Editing a minibinder against a superfamily I helicase

The binder covers a patch of beta sheet on its target, a superfamily I DNA and RNA helicase from the Terrabacteria group. The patch offers an exposed strand edge and a hydrophobic face bordered by charged side chains.

Target sequence: MAELAPLTWTFIKECPIPNDVASLLLPGEEAKAAYATIRDSAIFTNKRLIVRDAQGLTGKKVEIYTLPYSSIVMWSTENAGSFLDFNAEVELWTKAGHIKVNLKKGVDIRKFDRLIAEAIL

Starting binder, 64 residues: GRVTQFAPGMTFEDRVQIALLMLKRRGDPSVRRNMRKMLAYNRRKLSPEDYAEFLREVRRRAAQ

Folding the sequences together gives this model.
């Protein structure tokens, strides 16, 4: 049966926190880590995951997704294991839906998990 | 290896909604693995009565 594909993000590598992130943050909110994505960046704060993504036919429209950690109900992490699969996978099951995160080779999946787990647990 | 973790404080509605999302995507083996883990977790956390009601509600909404 055909089904709607989940929202999918690909995080390519950890990167310095972008200079323009500070203007997005609330009082008491702190950026903890950032990742380069295919279209822009993702930023873990102490409150939420912010994903900035170029959208549209030309890529000129930039969407900003905010995923509060409190919306995550269940998550799983799986290292790349097959000789044809070089990405690690993260599944987020949230109040807003199913999100799939691909982590490119070299991204520390344990740190990624800790960023989420420390915020939720 | 796969590590699966659950947020504390899931409501009945959270459990049903996640199950429905997983059913929609059950053709994906990764989703089926997550579904087995979610069902096992709910079975441990809920009373037998509440678990039965959870399953009944998922079945009812999936049939709509």
């Amino acid at each position: 049966m055909a089904e709607l594909a989940p929202l999918t993000w690909t995080f390519i590598k950890e990167c310095p926190i972008p200079n323009d992130v500070a203007s997005l943050l609330l009082p008491g909110e702190e950026a903890k880590a950032a990742y380069a994505t295919i279209r822009d960046s993702a930023i873990f704060t102490n409150k939420r995951l912010i994903v900035r993504d170029a959208q549209g036919l030309t890529g000129k429209k930039v969407e900003i997704y905010t995923l509060p950690y409190s919306s995550i109900v269940m998550w799983s992490t799986e290292n790349a294991g097959s000789f044809l699969d070089f990405n690690a996978e993260v599944e987020l099951w949230t109040k807003a839906g199913h999100i799939k995160v691909n982590l490119k080779k070299g991204v520390d999946i344990r740190k990624f998990d800790r960023l989420i787990a420390e915020a939720i647990l | 290896g796969r590590v699966t973790q659950f947020a504390p404080g899931m409501t009945f509605e959270d459990r049903v909604q996640i199950a429905l999302l997983m059913l929609k995507r059950r053709g994906d083996p990764s989703v089926r693995r997550n579904m087995r883990k979610m069902l096992a977790y709910n079975r441990r956390k809920l009373s037998p009565e509440d678990y039965a009601e959870f399953l009944r509600e998922v079945r009812r909404r999936a049939a709509q």

A short binder strand pairs with the target's edge from Val73 to Thr77, while two binder helices cover target Val73, Met74 and Trp93. None of these binders has been made or assayed, so every structure and outcome is a prediction. Each round edits the binder and compares the result with the best design so far.

Round 1. Asparagine in place of Ala7 and arginine in place of Leu21 give a better predicted binder. Asn7 keeps the backbone pairing with target Val73, adds a hydrogen bond to the Ile72 backbone and touches Ile120. Arg21 trades contact with target Trp93 for a hydrogen bond to the Lys95 backbone. Either new bond could help, and both edits are carried forward.

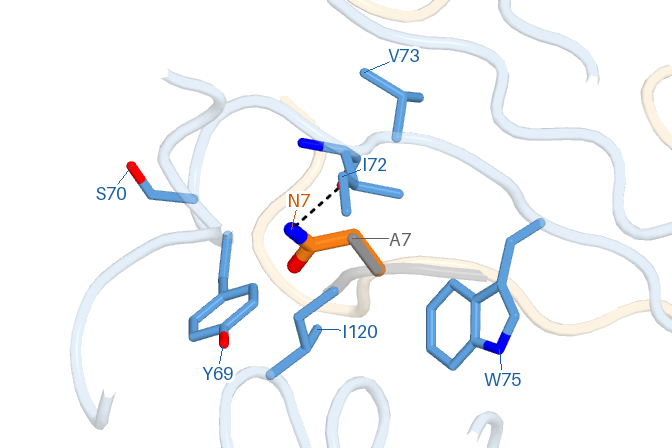
Asparagine in place of Ala7 near target Ile72, Val73 and Ile120, with the old side chain gray, the new one orange and target residues blue. Only one of the repeated predictions is pictured each time, with dashes for its possible hydrogen bonds; the text counts only contacts that most of the models share.

Round 2. With aspartate in place of Asn7 and glutamate in place of Arg25, the design is a poorer predicted binder. Aspartate lacks asparagine's hydrogen-bond donor and loses the bond to target Ile72. Glu25 still bonds to target His98 and removes a positive charge near Lys100, but binder Arg21 loses its bond to Lys95. Neither edit is kept.

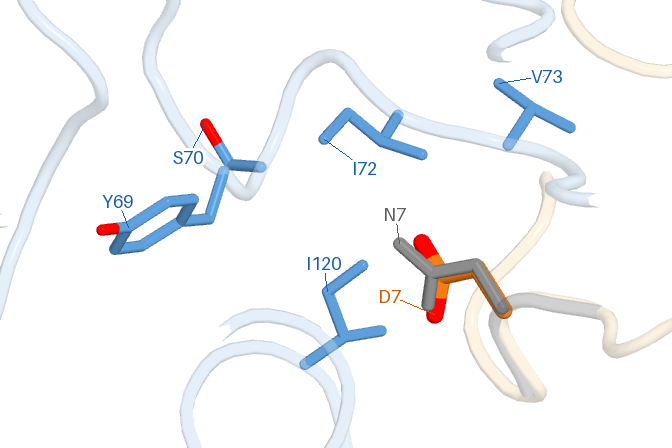
Aspartate in place of Asn7, with target Ile72, Val73 and Ile120.

Round 3. Alanine in place of Gly1 and tyrosine in place of Arg33 leave predicted binding about the same. The binder's tip loses a backbone hydrogen bond to target Asn79, and neither side chain at position 33 holds a steady contact here. Both positions seem peripheral, and the best design so far stands.

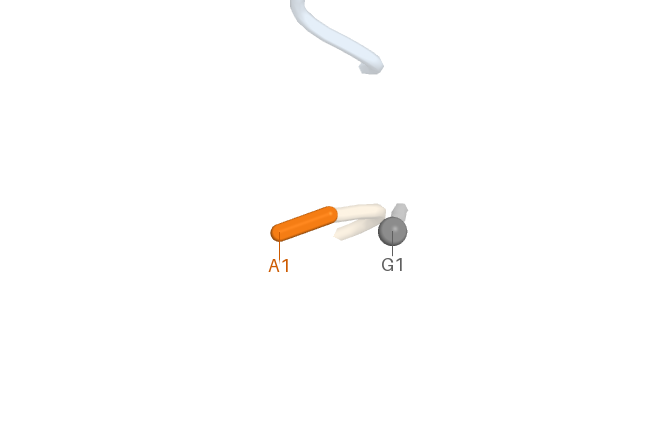
Alanine in place of Gly1, with no target residue close enough to draw.

Round 4. Histidine in place of Arg2, together with lysine in place of Asn7, makes a much poorer predicted binder. Arg2 forms salt bridges with target Glu78, Glu89 and Glu91, whereas the shorter, mostly neutral histidine only rests against Glu78. Lys7 loses the bond to target Ile72 and brings positive charge near Lys95. Both changes look electrostatically unfavorable and are discarded.

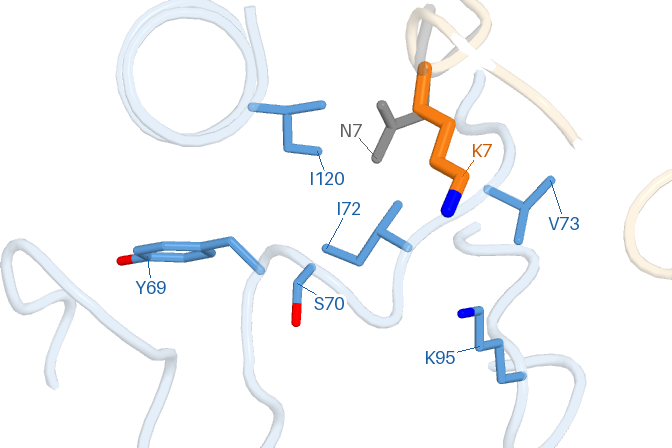
Lysine in place of Asn7, with target Ile72, Val73 and Lys95.

Round 5. A poorer predicted binder results from glutamine in place of Arg2 and tyrosine in place of Gln5. Tyr5 preserves the contacts with target Trp75 and Asp113. Neutral Gln2, however, gives up the salt bridges and the hydrogen bond to target Ser76, making it the likelier cause. The pair is dropped.

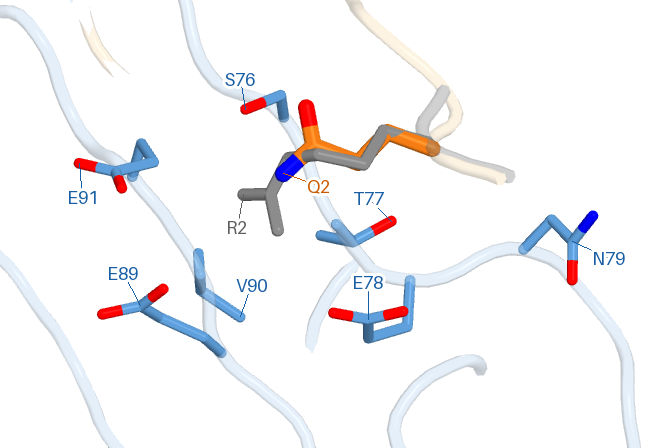
Glutamine in place of Arg2, with target Ser76, Thr77, Glu78, Glu89 and Glu91.

Round 6. The design with methionine in place of Phe6 and arginine in place of Val31 is a much poorer predicted binder. Met6 still lies against target Met74, but Arg31 finds no steady partner where valine touched Trp93. Losing a compact hydrophobic group there may be costly, as may losing the ring at position 6. Neither edit stays.

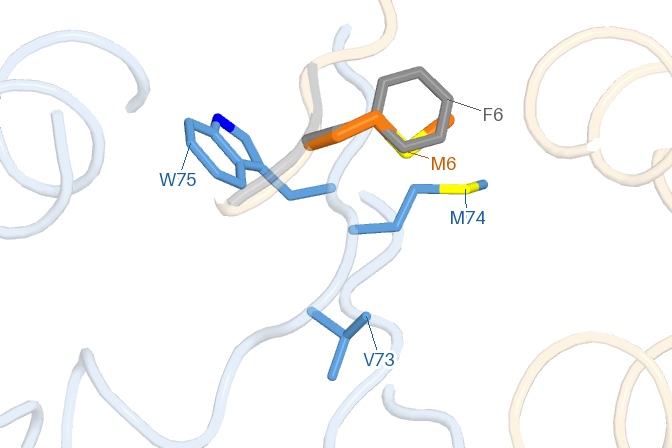
Methionine in place of Phe6, with target Val73, Met74 and Trp75.

Round 7. Glutamate in place of Gln5 and phenylalanine in place of Arg25 yield a much poorer predicted binder. The binder shifts on the target: position 5 pairs with target Asn79 instead of Trp75, and Phe25 meets Val73 instead of His98. Repulsion between Glu5 and target Asp113 could drive the move, though the new ring may contribute. Both are set aside.

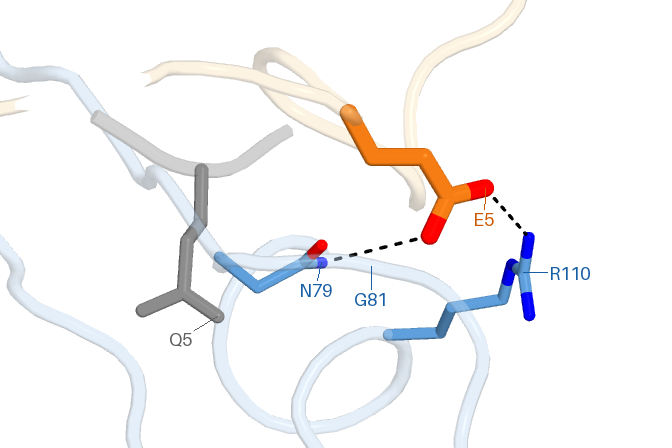
Glutamate in place of Gln5, with target Asn79, Gly81 and Arg110 and the old binder laid onto the new pose.

Round 8. With arginine in place of Gln5 and alanine in place of Lys24, the design is a better predicted binder. Arg5 retains the pairing and packing with target Trp75 and turns the hydrogen bond to Asp113 into a salt bridge. Position 24 only grazes the target before and after, so the new charge pair is the likelier explanation. Both edits are carried forward, although binder Arg2 now bridges only to target Glu78.

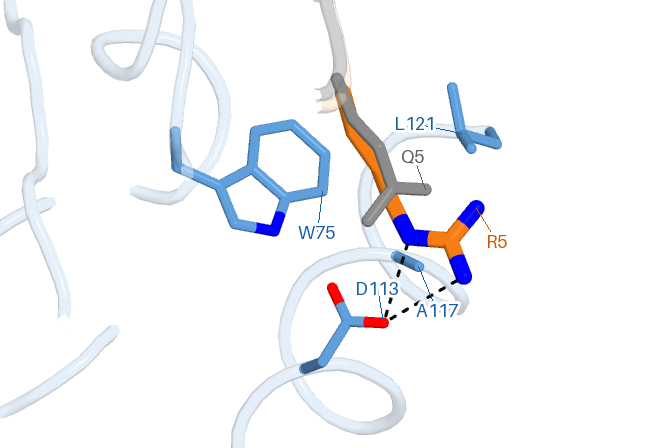
Arginine in place of Gln5, with target Trp75, Asp113, Ala117 and Leu121.

Round 9. Alanine in place of Val3 and asparagine in place of Arg5 produce a poorer predicted binder. Both positions keep their backbone bonds, to target Thr77 and Trp75, but the short, neutral Asn5 loses Asp113. Alanine also favors strands less than valine does, which may add to the cost. The best design so far is unchanged.

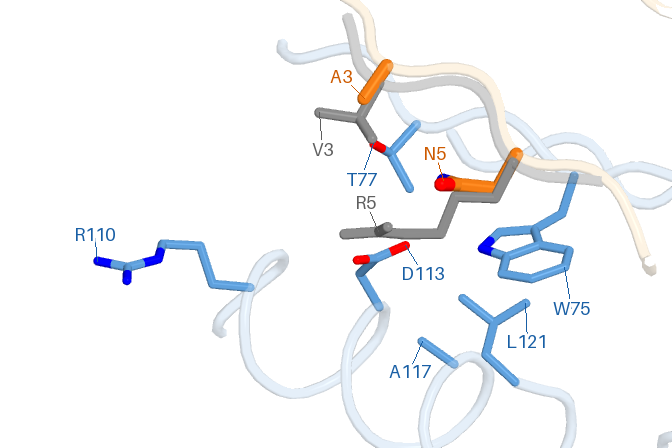
Alanine in place of Val3 and asparagine in place of Arg5, with target Trp75, Thr77, Arg110 and Asp113.

Round 10. Putting alanine in place of Thr4 and lysine in place of Ile18 gives a much poorer predicted binder. The model can no longer place it reliably, so only the old contacts offer clues. Thr4 sat against target Met74 and Ser76, and Ile18 against Val73 and Trp93. A charge on that hydrophobic face is plausibly disruptive, as is a smaller strand residue. Both edits are dropped.

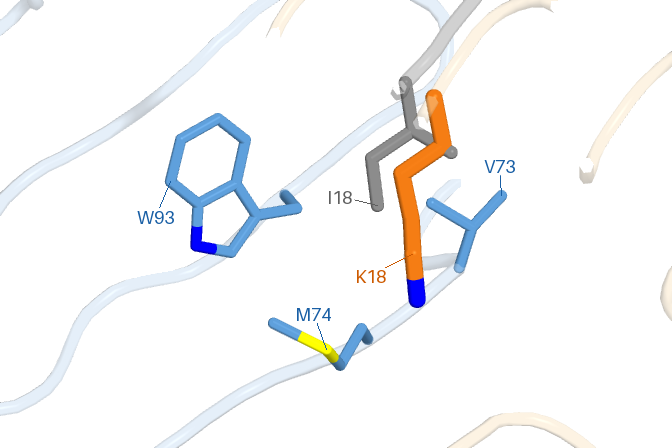
Lysine in place of Ile18, with target Val73, Met74 and Trp93.

Round 11. Leucine in place of Arg25 and aspartate in place of Asn34 make a better predicted binder. Leu25 exchanges a hydrogen bond to target His98 for packing against His98 and Trp93. Asp34 keeps the contacts with target Met74 and Ser76 and gains a hydrogen bond to Trp93, whose ring NH is a natural donor for a carboxylate. Both edits engage that tryptophan, so either may explain the gain, and both are kept.

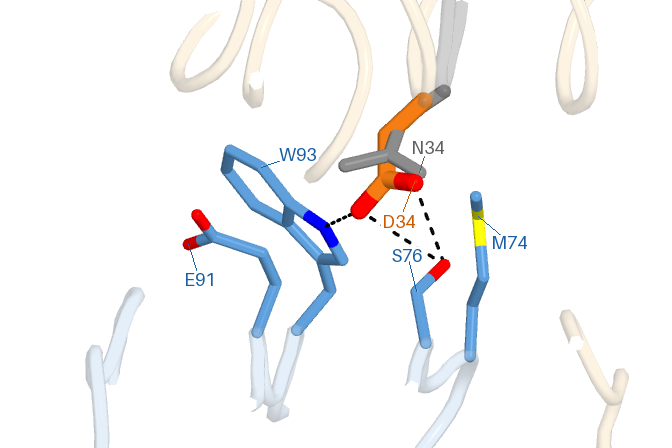
Aspartate in place of Asn34, with target Met74, Ser76, Glu91 and Trp93.

Round 12. Glycine in place of Arg2 with isoleucine in place of Asn7 is a much poorer predicted binder. Glycine has no side chain to reach target Glu78, and Ile7 loses the Ile72 bond and the Ile120 contact. Binder Pro8 also leaves target Leu121. Both ends of the strand appear to loosen, and neither edit is retained.

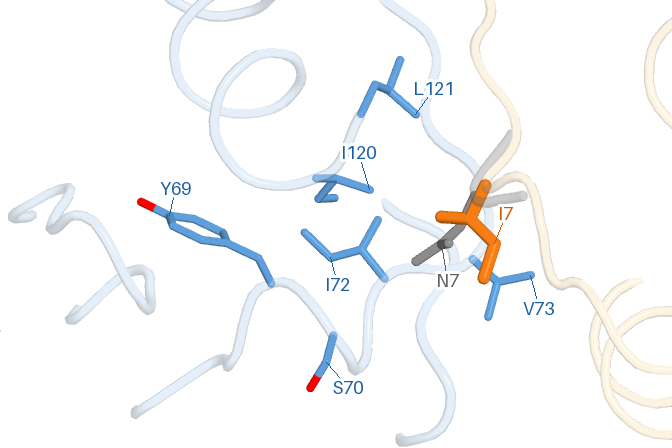
Isoleucine in place of Asn7, with target Ile72, Val73, Ile120 and Leu121.

Round 13. With glutamate in place of Thr4 and glutamate in place of Asp14, the design is a much poorer predicted binder. No dependable binding arrangement emerges. Thr4 had touched target Met74 and bonded to Ser76, while Asp14 lay against Val73. As in round 10, this suggests a snug site for threonine, though its edit again has a companion. Both are discarded.

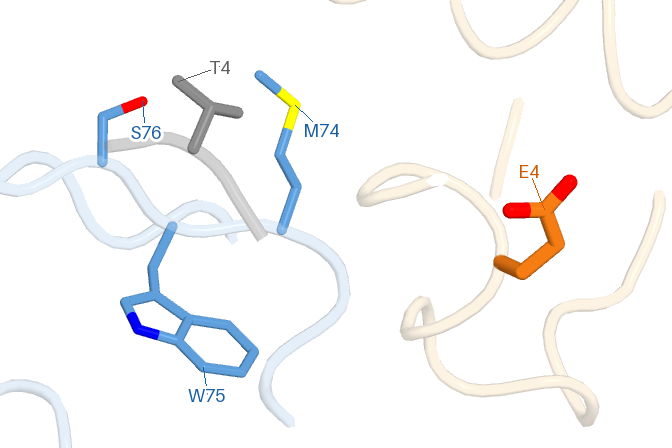
Glutamate in place of Thr4, laid onto the earlier design's pose, with target Met74, Trp75 and Ser76.

Round 14. Histidine in place of Arg5 and glutamine in place of Arg21 give a comparable predicted binder. His5 hydrogen-bonds to target Asp113 and touches Leu121. Gln21 bonds to the target backbone at Thr94 and His98, where arginine used Thr94 and Lys95, and adds contact with Trp93. Hydrogen-bond donors thus seem able to stand in for these charges, but the best design so far stays.

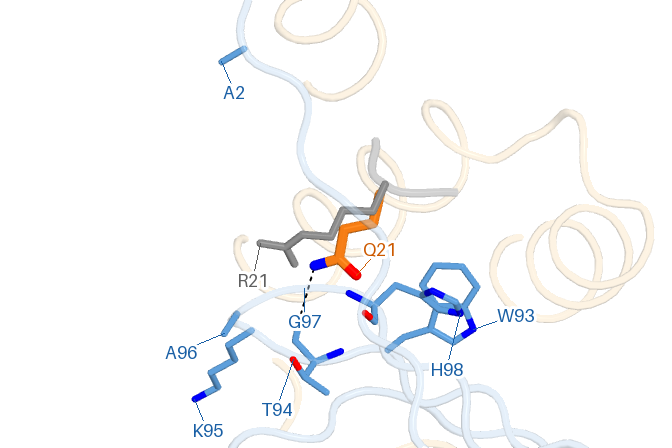
Glutamine in place of Arg21, with target Trp93, Thr94, Lys95, Gly97 and His98.

Round 15. Predicted binding is essentially unchanged by alanine in place of Asn7 and serine in place of Asp28. Ala7 keeps the pairing with target Val73 but loses Ile72 and Ile120. Ser28 sheds both a salt bridge to target Lys100 and an unfavorable approach to Glu91, which may cancel. Asn7 therefore looks dispensable, hinting that Arg21 mattered in round 1. Neither edit is adopted.

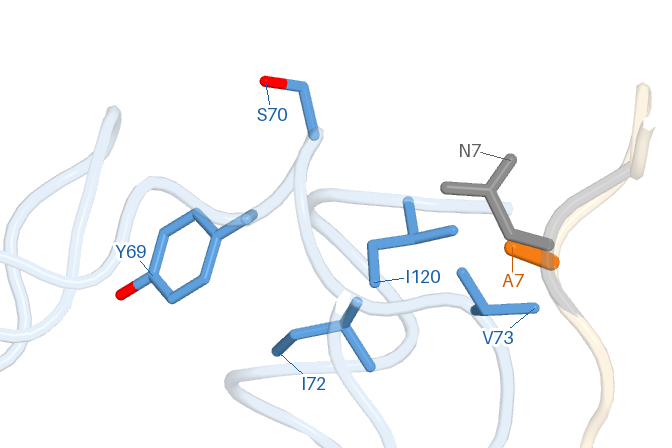
Alanine in place of Asn7, with target Ile72, Val73 and Ile120.

Round 16. A much poorer predicted binder comes from phenylalanine in place of Leu25 and methionine in place of Val31. Phe25 leaves target Trp93 and His98 for Pro6, while Met31 keeps Trp93 and extends to Glu91. Binder Asp28 loses its bridge to target Lys100. The larger side chains may fit badly around the tryptophan, and both are dropped.

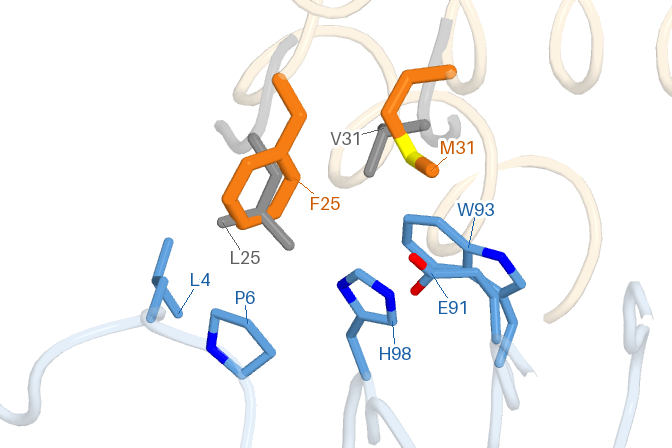
Phenylalanine in place of Leu25 and methionine in place of Val31, with target Pro6, Glu91, Trp93 and His98.

Round 17. Phenylalanine in place of Arg5 and threonine in place of Arg21 make a poorer predicted binder. Phe5 lies against target Trp75 and Asp113 but cannot form a salt bridge. Thr21 touches target Trp93, yet seems too short to bond with the backbone at Thr94 and Lys95. Unlike in round 14, the polar links go unreplaced, and the edits are not kept.

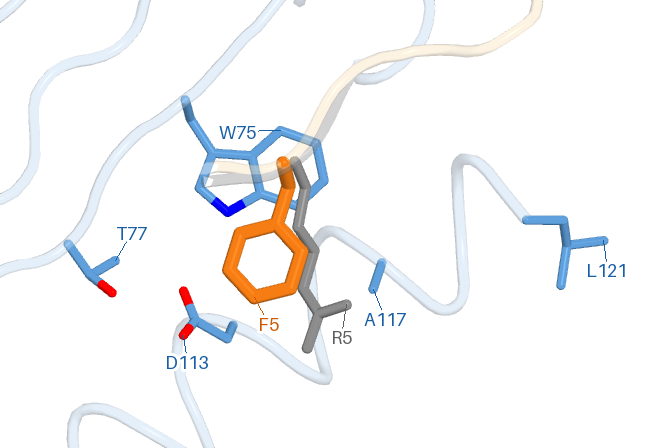
Phenylalanine in place of Arg5, with target Trp75, Asp113 and Leu121.

Round 18. With lysine in place of Arg2 and glutamine in place of Phe6, the design is a poorer predicted binder. Lys2 touches target Ser76 and Glu78 but forms no salt bridge, so positive charge alone may not suffice. Gln6 still meets target Met74, though a polar amide probably suits it less than a ring. Both edits are discarded.

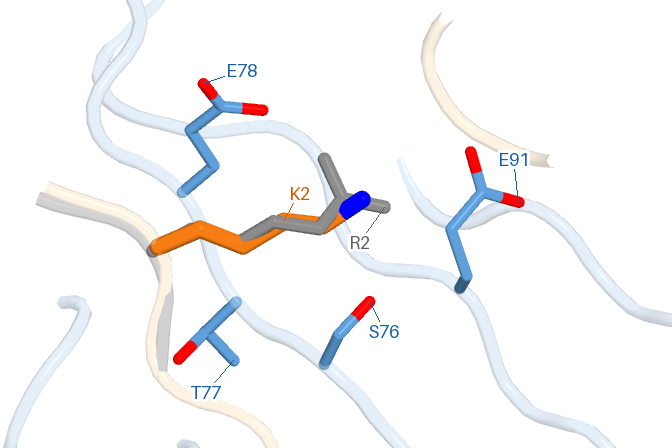
Lysine in place of Arg2, with target Ser76, Thr77, Glu78 and Glu91.

The best design overall comes from round 11. It carries Arg5, Asn7, Arg21, Ala24, Leu25 and Asp34, has a confidently modelled interface, and is a much better predicted binder than the starting design.

Final sequence: GRVTRFNPGMTFEDRVQIALRMLALRGDPSVRRDMRKMLAYNRRKLSPEDYAEFLREVRRRAAQ

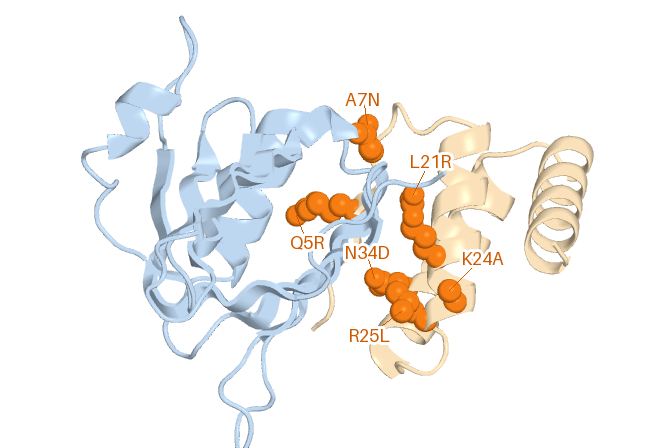
The whole final complex, with the target pale blue, the binder pale orange and the side chains that differ from the start as orange spheres.

Because the edits come in pairs, what this target wants at any one position remains an inference. The predictions favor a binder strand paired with target Val73, Trp75 and Thr77. On the binder, they favor arginine at position 2 for target Glu78, threonine at 4 for Met74 and Ser76, and arginine or perhaps histidine at 5 for Asp113. Asparagine or alanine serves at 7.

Over target Val73, Met74 and Trp93, they favor the binder's hydrophobic Phe6, Ile18, Leu25 and Val31, along with the unedited Met22. Around these, binder position 21 suits a long donor such as arginine or glutamine that reaches the target backbone near Thr94, and position 34 suits aspartate bonding to target Ser76 and Trp93.

The predictions argue against replacing binder Arg2 or Thr4, placing an acid at position 5, putting charges at 18 or 31, or fitting phenylalanine at 25.